# Side-chain requirements of a minibinder against holo-[acyl-carrier-protein] synthase

This site on bacterial holo-[acyl-carrier-protein] synthase poses a mixed chemical problem: nonpolar helix and loop surfaces lie beside charged side chains and exposed backbone groups. A binder has to cover the former while satisfying the latter. All structures and binding outcomes here are computed, with no measurements behind them.

Target sequence: MILGTGIDLVEHDRFSAILQRHGKRFLEKVFTTRELAEGEAEHRQPHGWAARFAAKEAVFKSFGFPTFMVWHDIELLREGKPFPRVTLHGPYELMVRLHGESRFHLSITHSRTVSAAVAVWEGLPEAPPAPSPIPSPSPAPPPGR

Starting binder sequence: QFLTLIRLIIAAFEQGNRSEIIRYLRELARLLAEEGDIEAIERAADYAKSLAEENKDNPKISDFAEILYELIQYFVDAKRNGDSDRFRFSAQ

Here is the predicted structure of the unmutated complex.
């Protein structure tokens, strides 16, 4: 069942201007240490960061959750796969746990001037009991440590 | 008002009504974000925790109520840290 959808677009010129003004500090506010390390290892260009920014916004919008964007609690990592996967922390992770099993579908595209992302939050049917617990509650990493 | 929503969320979970769970959770989150009385939010968190205790012989319900407590407590902690401006609904 589709629980929510989100779309976001980021203009590359506007995003690059923000990067020029604020530099690494802007990326650190938006992206986790792991996301930054992956982007560095992949030599990610400004358009690639704009695409990831749009993707985080799309995921946030798919919750329909009022007002509270915590950038680091929506984490996008490729981890050697062809496309990034969504990992949730904090209130987003708790919301998903309260609903039950879910899947996120993330699609990212770009042109020369714009990056766009679409996110779909899908609730999965309850499967027969597989002993695959929701990850143990561990404190979310402190934001911006 | 919070107590009624918390009861509806627990009841929806007991019935396996997942679409109602998310509908009530979104409404609860909206009310928590708009609430200026932190003590009222703390009482809501305490109520969710009391439901976990009341249902300790049913681990599924007790665990669910504990997670709901953690979610409500997240709003308490954010408002105490002066982060309440981040709770505004962003339409854009």
């Amino acid at each position: 069942m589709i629980l929510g959808t989100g779309i976001d677009l980021v203009e590359h010129d506007r995003f690059s201007a923000i990067l020029q003004r604020h530099g690494k500090r802007f990326l650190e506010k938006v992206f986790t240490t792991r996301e930054l390390a992956e982007g560095e290892a992949e030599h990610r260009q400004p358009h690639g960061w704009a695409a990831r920014f749009a993707a985080k916004e799309a995921v946030f919008k798919s919750f329909g959750f009022p007002t509270f964007m915590v950038w680091h609690d929506i984490e996008l990592l490729r981890e050697g796969k062809p496309f990034p996967r969504v990992t949730l922390h904090g209130p987003y992770e708790l919301m998903v746990r309260l609903h039950g099993e879910s899947r996120f579908h993330l699609s990212i595209t770009h042109s020369r001037t714009v990056s766009a992302a679409v996110a779909v939050w899908e609730g999965l049917p309850e499967a027969p009991p597989a002993p695959s617990p929701i990850p143990s509650p561990s404190p979310a990493p402190p934001p911006g440590r | 008002q919070f107590l009624t929503l918390i009861r509806l969320i627990i009841a929806a979970f007991e019935q396996g009504n997942r679409s109602e769970i998310i509908r009530y959770l979104r409404e609860l989150a909206r009310l928590l974000a708009e609430e200026g009385d932190i003590e009222a939010i703390e009482r809501a968190a305490d109520y969710a925790k009391s439901l976990a205790e009341e249902n300790k012989d049913n681990p599924k319900i007790s665990d669910f109520a504990e997670i709901l407590y953690e979610l409500i407590q997240y709003f308490v902690d954010a408002k105490r840290n002066g982060d309440s401006d981040r709770f505004r609904f962003s339409a854009q």

The 92-residue binder initially engages the target through helix 2, helix 4 and its C-terminal tail. Each trial mutates the incumbent, the best binder so far, and is compared with it.

## Leucine 68 to tryptophan

When leucine 68 to tryptophan is introduced, predicted binding is greatly weakened. The helix 4 leucine packs against target Leu98, whereas the variant has no reliable docking arrangement. The indole is probably too bulky for this position.

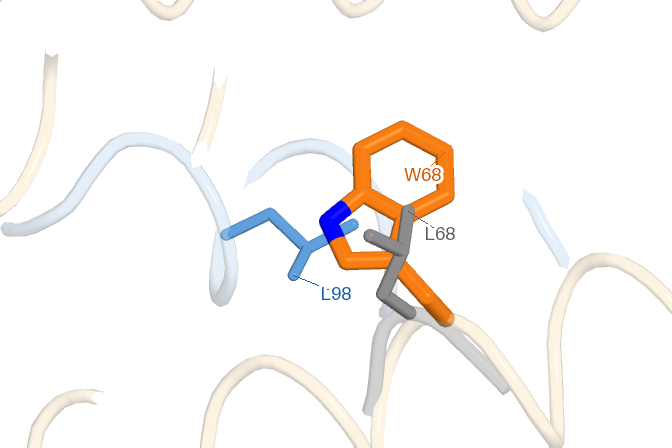
Leucine 68 to tryptophan near target Leu98, overlaid on the incumbent's pose, with the old side chain gray, the new orange and target residues blue. In every panel, a dashed line is a polar contact in that particular model; the discussion ignores those that don't recur across predictions.

## Phenylalanine 64 to tyrosine

The phenylalanine 64 to tyrosine variant is predicted to bind much better and becomes the incumbent. This helix 4 ring still rests on target Leu98 and now also hydrogen-bonds to its backbone. The added hydroxyl plausibly explains the gain, although the binder also shifts and its tail loses hydrogen bonds to target Thr67.

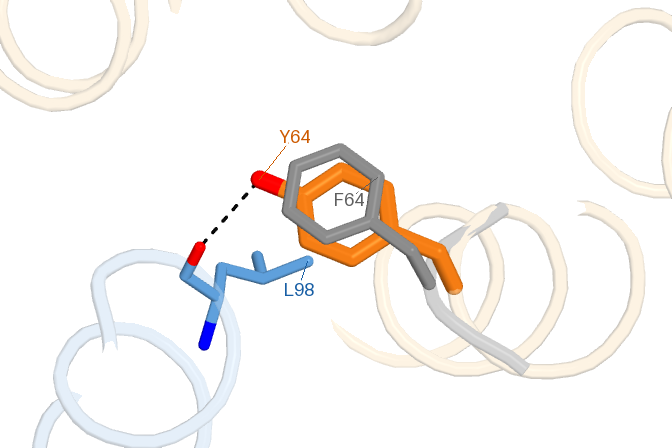
Phenylalanine 64 to tyrosine, with target Leu98.

## Arginine 18 to glutamine

Arginine 18 to glutamine is computed to be unfavorable. From helix 2, arginine hydrogen-bonds to the backbone of target His99, Glu101 and Leu124 and to the His99 side chain, and pairs with Glu126. Glutamine, shorter and neutral, only packs on His99 in a shifted pose, apparently unable to sustain that network.

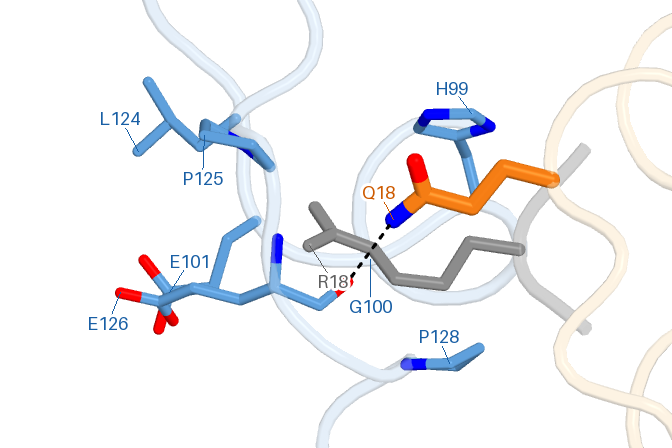
Arginine 18 to glutamine, with target His99, Glu101, Leu124 and Glu126.

## Isoleucine 67 to threonine

Isoleucine 67 to threonine is a predicted improvement and is carried forward. The smaller helix 4 residue keeps contact with target Arg97 and Leu98 but leaves Leu94. Binder Glu70 gains a salt bridge to target Arg97, perhaps because threonine allows more room.

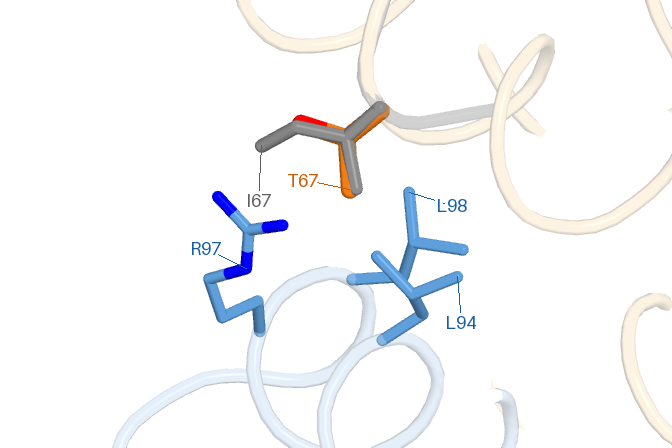
Isoleucine 67 to threonine, with target Leu94, Arg97 and Leu98.

## Tyrosine 74 to lysine, phenylalanine 87 to glutamine, phenylalanine 89 to arginine

When these mutations enter together, modelled binding is severely weakened, and no convincing pose emerges. In the incumbent, Tyr74 on helix 4 covers target Val70 and Pro91 and hydrogen-bonds to Asp73. In the tail, Phe89 meets target Phe26, while Phe87 lacks a lasting partner. Placing charges against nonpolar surfaces may be responsible, but the effects are not separated.

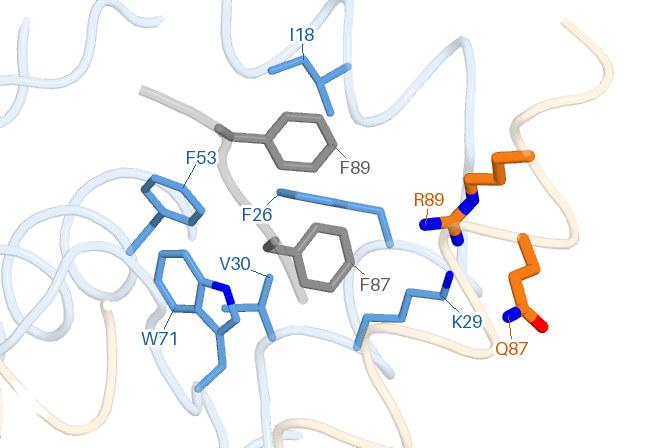
Phenylalanine 89 to arginine and phenylalanine 87 to glutamine, overlaid on the incumbent's pose, with target Phe26, Lys29, Phe53 and Trp71.

## Arginine 18 to glycine, leucine 68 to isoleucine, phenylalanine 75 to leucine

This variant is expected to bind far worse. The pose moves and glycine forfeits the arginine's hydrogen bonds. Isoleucine still meets target Leu98, but leucine 75, on helix 4, loses target Phe68. The missing arginine probably contributes, though its share is unknown.

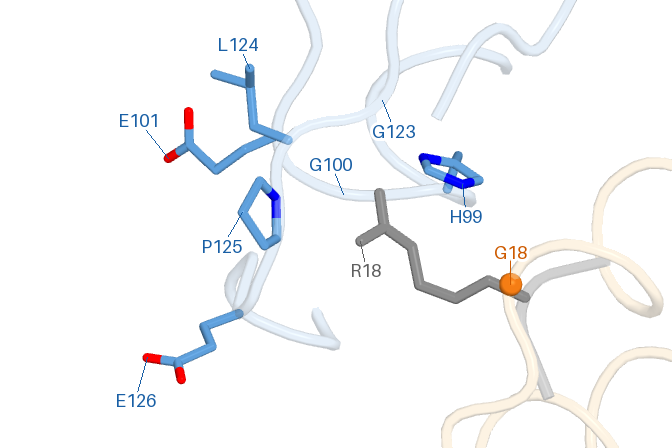
Arginine 18 to glycine, with target His99, Glu101 and Leu124.

## Alanine 33 to serine, arginine 86 to aspartate, serine 90 to aspartate

This combination has essentially no predicted effect and is not retained. Serine 33, on helix 2, hydrogen-bonds to the backbone of target Pro66. In the tail, position 86 loses target Phe68 and Met69, Asp90 approaches the like-charged target Asp8, and Arg88 gains a salt bridge to target Glu57. Gains and losses may cancel.

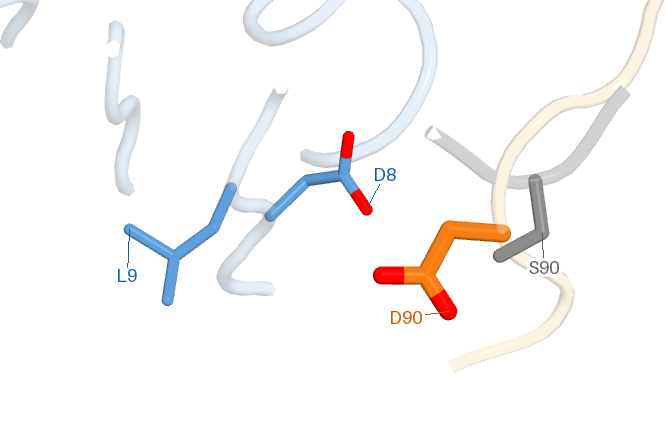
Serine 90 to aspartate, with target Asp8 and Leu9.

## Arginine 18 to serine

Arginine 18 to serine is a predicted setback. Serine hydrogen-bonds to target His99 but loses all the arginine's backbone partners, suggesting that polarity without reach is insufficient.

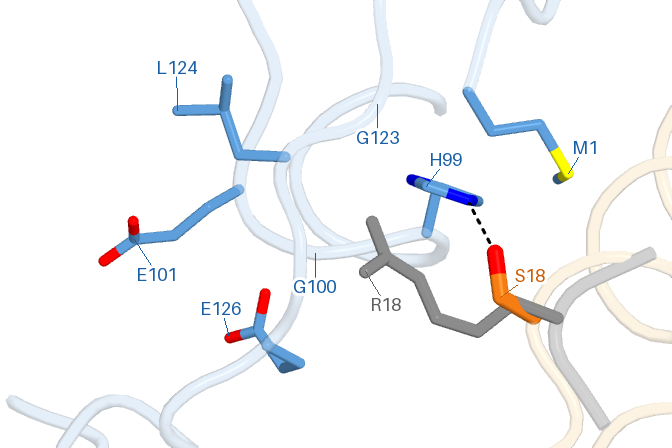
Arginine 18 to serine, with target His99, Glu101 and Leu124.

## Leucine 25 to glutamate, alanine 29 to glutamine, alanine 78 to leucine

When these three are introduced, computed binding falls sharply. On helix 2, position 25 trades packing on target Met95 and Leu98 for a hydrogen bond to His99, and position 29 leaves target Phe65. Leucine 78, on helix 4, reaches target Phe68. Polar groups on a nonpolar patch are a plausible cause, though neither is tested alone.

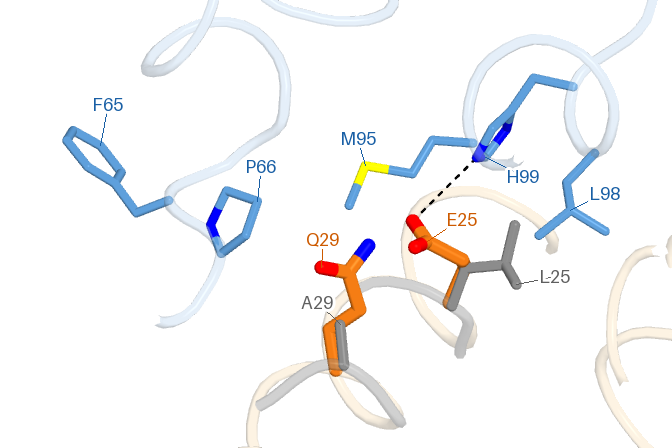
Leucine 25 to glutamate and alanine 29 to glutamine, with target Phe65, Met95, Leu98 and His99.

## Glutamate 70 to aspartate

The glutamate 70 to aspartate variant is predicted to bind worse. Both acids touch target Leu94 from helix 4, but aspartate, one methylene shorter, misses the salt bridge to target Arg97, which may contribute to the loss.

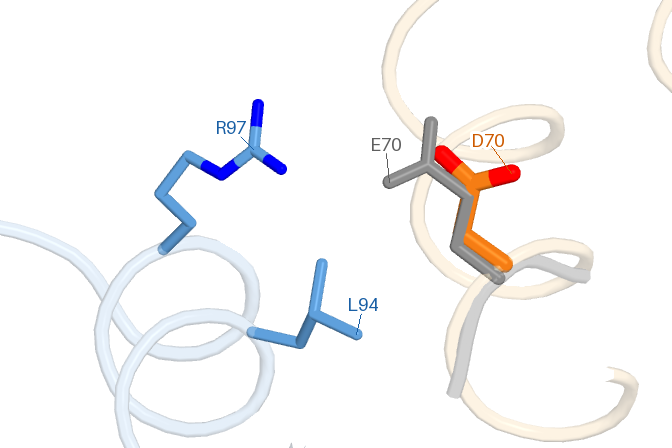
Glutamate 70 to aspartate, with target Leu94 and Arg97.

## Isoleucine 22 to phenylalanine, tyrosine 74 to valine, arginine 88 to leucine

This set is unfavorable in the prediction. Phenylalanine, on helix 2, adds target His99 to the existing Trp121 contact, and the previously unengaged position 88 gains target Met69. Valine keeps only target Pro91, however, and as the pose shifts, binder Arg26 loses backbone hydrogen bonds to target Leu3 and Ser62. These losses may outweigh the new packing.

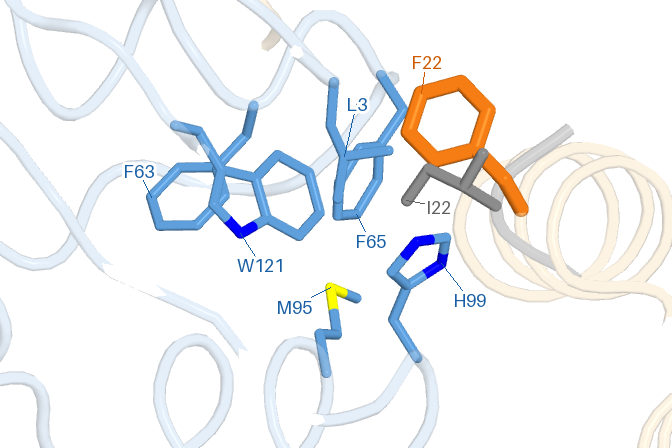
Isoleucine 22 to phenylalanine, with target Leu3, His99 and Trp121.

## Alanine 33 to phenylalanine, phenylalanine 75 to tyrosine, phenylalanine 87 to glutamine

This trio is a predicted improvement and becomes the incumbent. Where alanine grazed target Phe68, phenylalanine covers Pro66, Thr67 and Phe68. Tyrosine 75 leaves target Phe68 to pack against and hydrogen-bond with target Thr67, while glutamine 87 makes only glancing contacts. Fuller coverage of this loop may explain the gain, but no mutation can be credited individually.

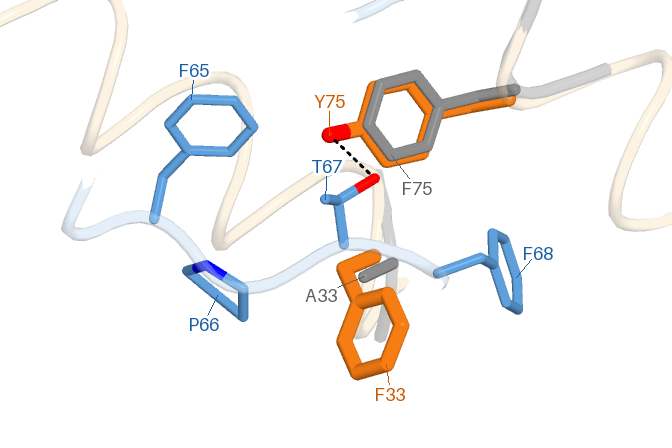
Alanine 33 to phenylalanine and phenylalanine 75 to tyrosine, with target Phe65 to Phe68.

## Leucine 68 to serine

When leucine 68 to serine is introduced, predicted binding is weakened. Serine scarcely reaches target Leu98, and the binder shifts. Together with the tryptophan result, this suggests that the position needs a medium-sized nonpolar side chain.

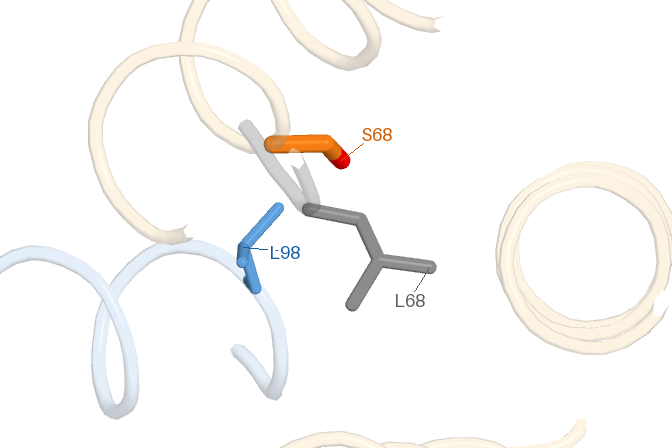
Leucine 68 to serine, with target Leu98.

## Isoleucine 22 to arginine, glycine 36 to proline, aspartate 83 to lysine

This variant is expected to bind about equally and is set aside. Arginine keeps target His99 and exchanges Trp121 packing for a backbone hydrogen bond to Leu3 in a shifted pose. Loop positions 36 and 83 make no persistent target contact before or after, which may explain their tolerance.

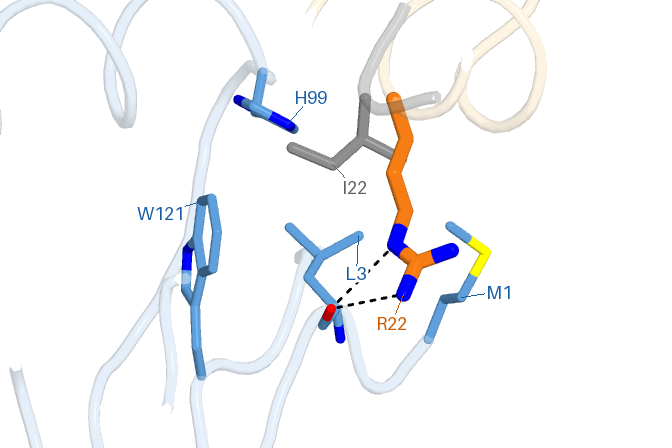
Isoleucine 22 to arginine, with target Leu3, His99 and Trp121.

## Isoleucine 22 to valine, arginine 26 to proline, phenylalanine 89 to serine

These mutations have no appreciable computed effect and are not kept. The pose changes, and valine moves from target His99 and Trp121 to Leu3. Proline, on helix 2, loses backbone hydrogen bonds to target Leu3 and Phe63. Serine leaves target Phe26, Lys29, Phe53 and Trp71 for Pro66. The contacts do not explain why so much loss is tolerated.

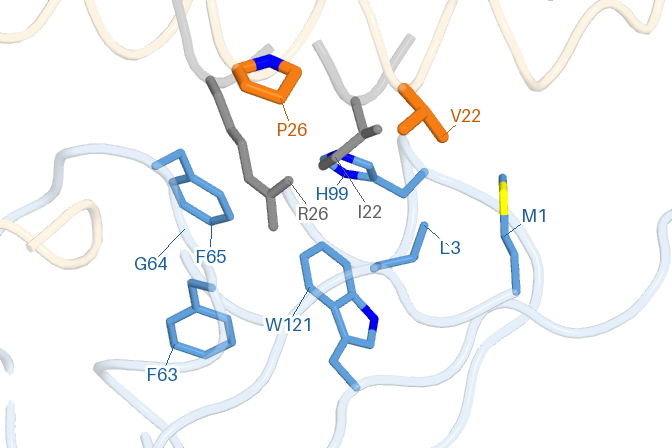
Arginine 26 to proline and isoleucine 22 to valine, with target Leu3, Phe63, Phe65 and Trp121.

## Arginine 18 to glutamine, phenylalanine 33 to methionine, tyrosine 64 to leucine

This combination is a large predicted setback. Methionine preserves the loop contacts, but glutamine hydrogen-bonds only to the backbone of target Leu124, and leucine packs on target Leu98 without a hydrogen bond. Earlier single mutations suggest that both polar losses contribute.

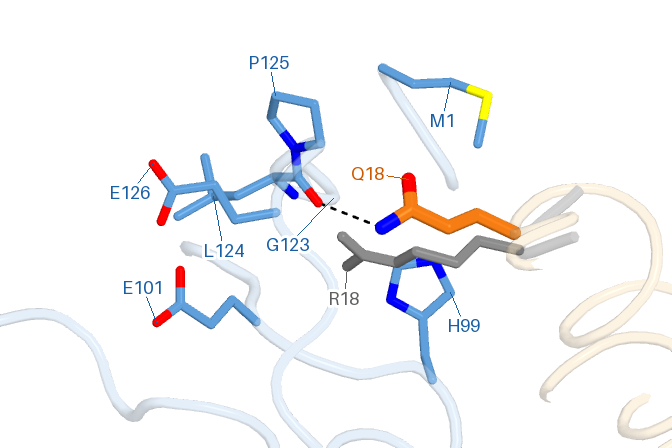
Arginine 18 to glutamine, with target His99, Glu101 and Leu124.

## Isoleucine 22 to arginine

When isoleucine 22 to arginine is introduced alone, modelled binding is essentially unchanged, and the incumbent stands. Arginine packs on target Leu3 and His99, leaving Trp121. Binder Glu70 loses its salt bridge while binder Leu25, Arg26 and Thr67 gain contacts, so that bridge appears replaceable.

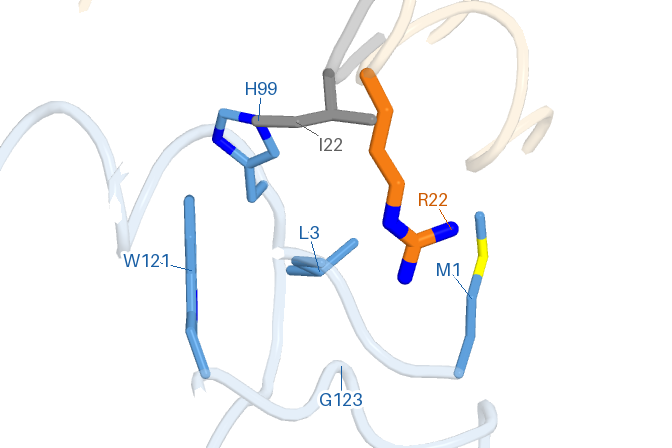
Isoleucine 22 to arginine, with target Leu3, His99 and Trp121.

## Glutamate 34 to tyrosine

The glutamate 34 to tyrosine variant is predicted to bind about as well and is not adopted. This previously unengaged helix 2 position now touches target Pro66, perhaps adding little because binder Arg30 and Phe33 already cover it.

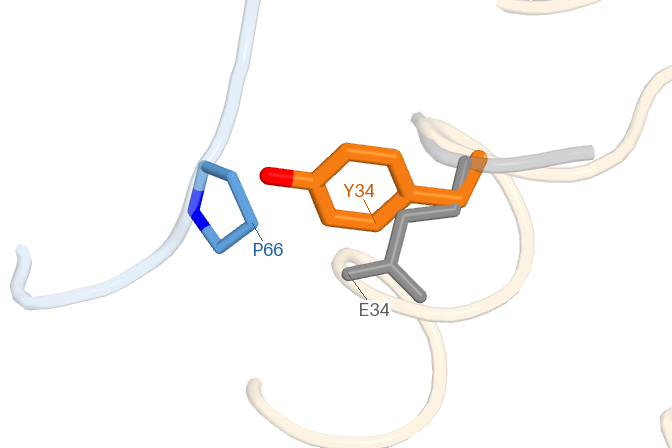
Glutamate 34 to tyrosine, with target Pro66.

## Tyrosine 74 to lysine

Tyrosine 74 to lysine is computed to be strongly unfavorable. Tyrosine spans target Phe68, Val70 and Pro91, whereas lysine leaves the first two and lies along Gly90, Pro91 and Leu94. A flexible, charged chain seems a poor substitute for a ring on this nonpolar surface.

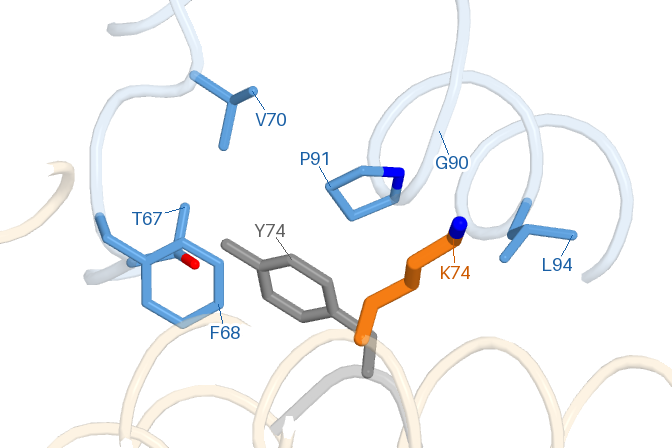
Tyrosine 74 to lysine, with target Phe68, Val70, Pro91 and Leu94.

## What the target asks of a binder

The best design carries Phe33, Tyr64, Thr67, Tyr75 and Gln87. It is predicted to bind far better than the starting binder, through a confidently modelled interface.

Final binder sequence: QFLTLIRLIIAAFEQGNRSEIIRYLRELARLLFEEGDIEAIERAADYAKSLAEENKDNPKISDYAETLYELIQYYVDAKRNGDSDRQRFSAQ

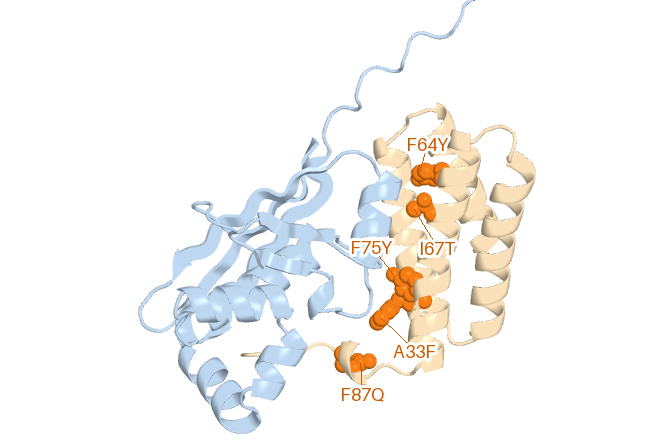
The final complex, with the target pale blue, the binder pale orange and mutated side chains as orange spheres.

The predictions favor nonpolar packing around target Leu98, bordered by hydrogen bonds to target backbone. On the binder, this means arginine at 18, tyrosine at 64, leucine at 68 and an aromatic ring at 74, with threonine preferred to isoleucine at 67 and glutamate to aspartate at 70. Evidence from combined mutations also supports Phe33 and Tyr75 against the target's Pro66 to Phe68 loop, and nonpolar residues at 25 and 29.

Binder positions 22 and 34 and parts of the tail appear more permissive. The predictions argue against shortening Arg18, removing the hydroxyl of Tyr64, placing a very large or small polar residue at 68, or putting lysine at 74.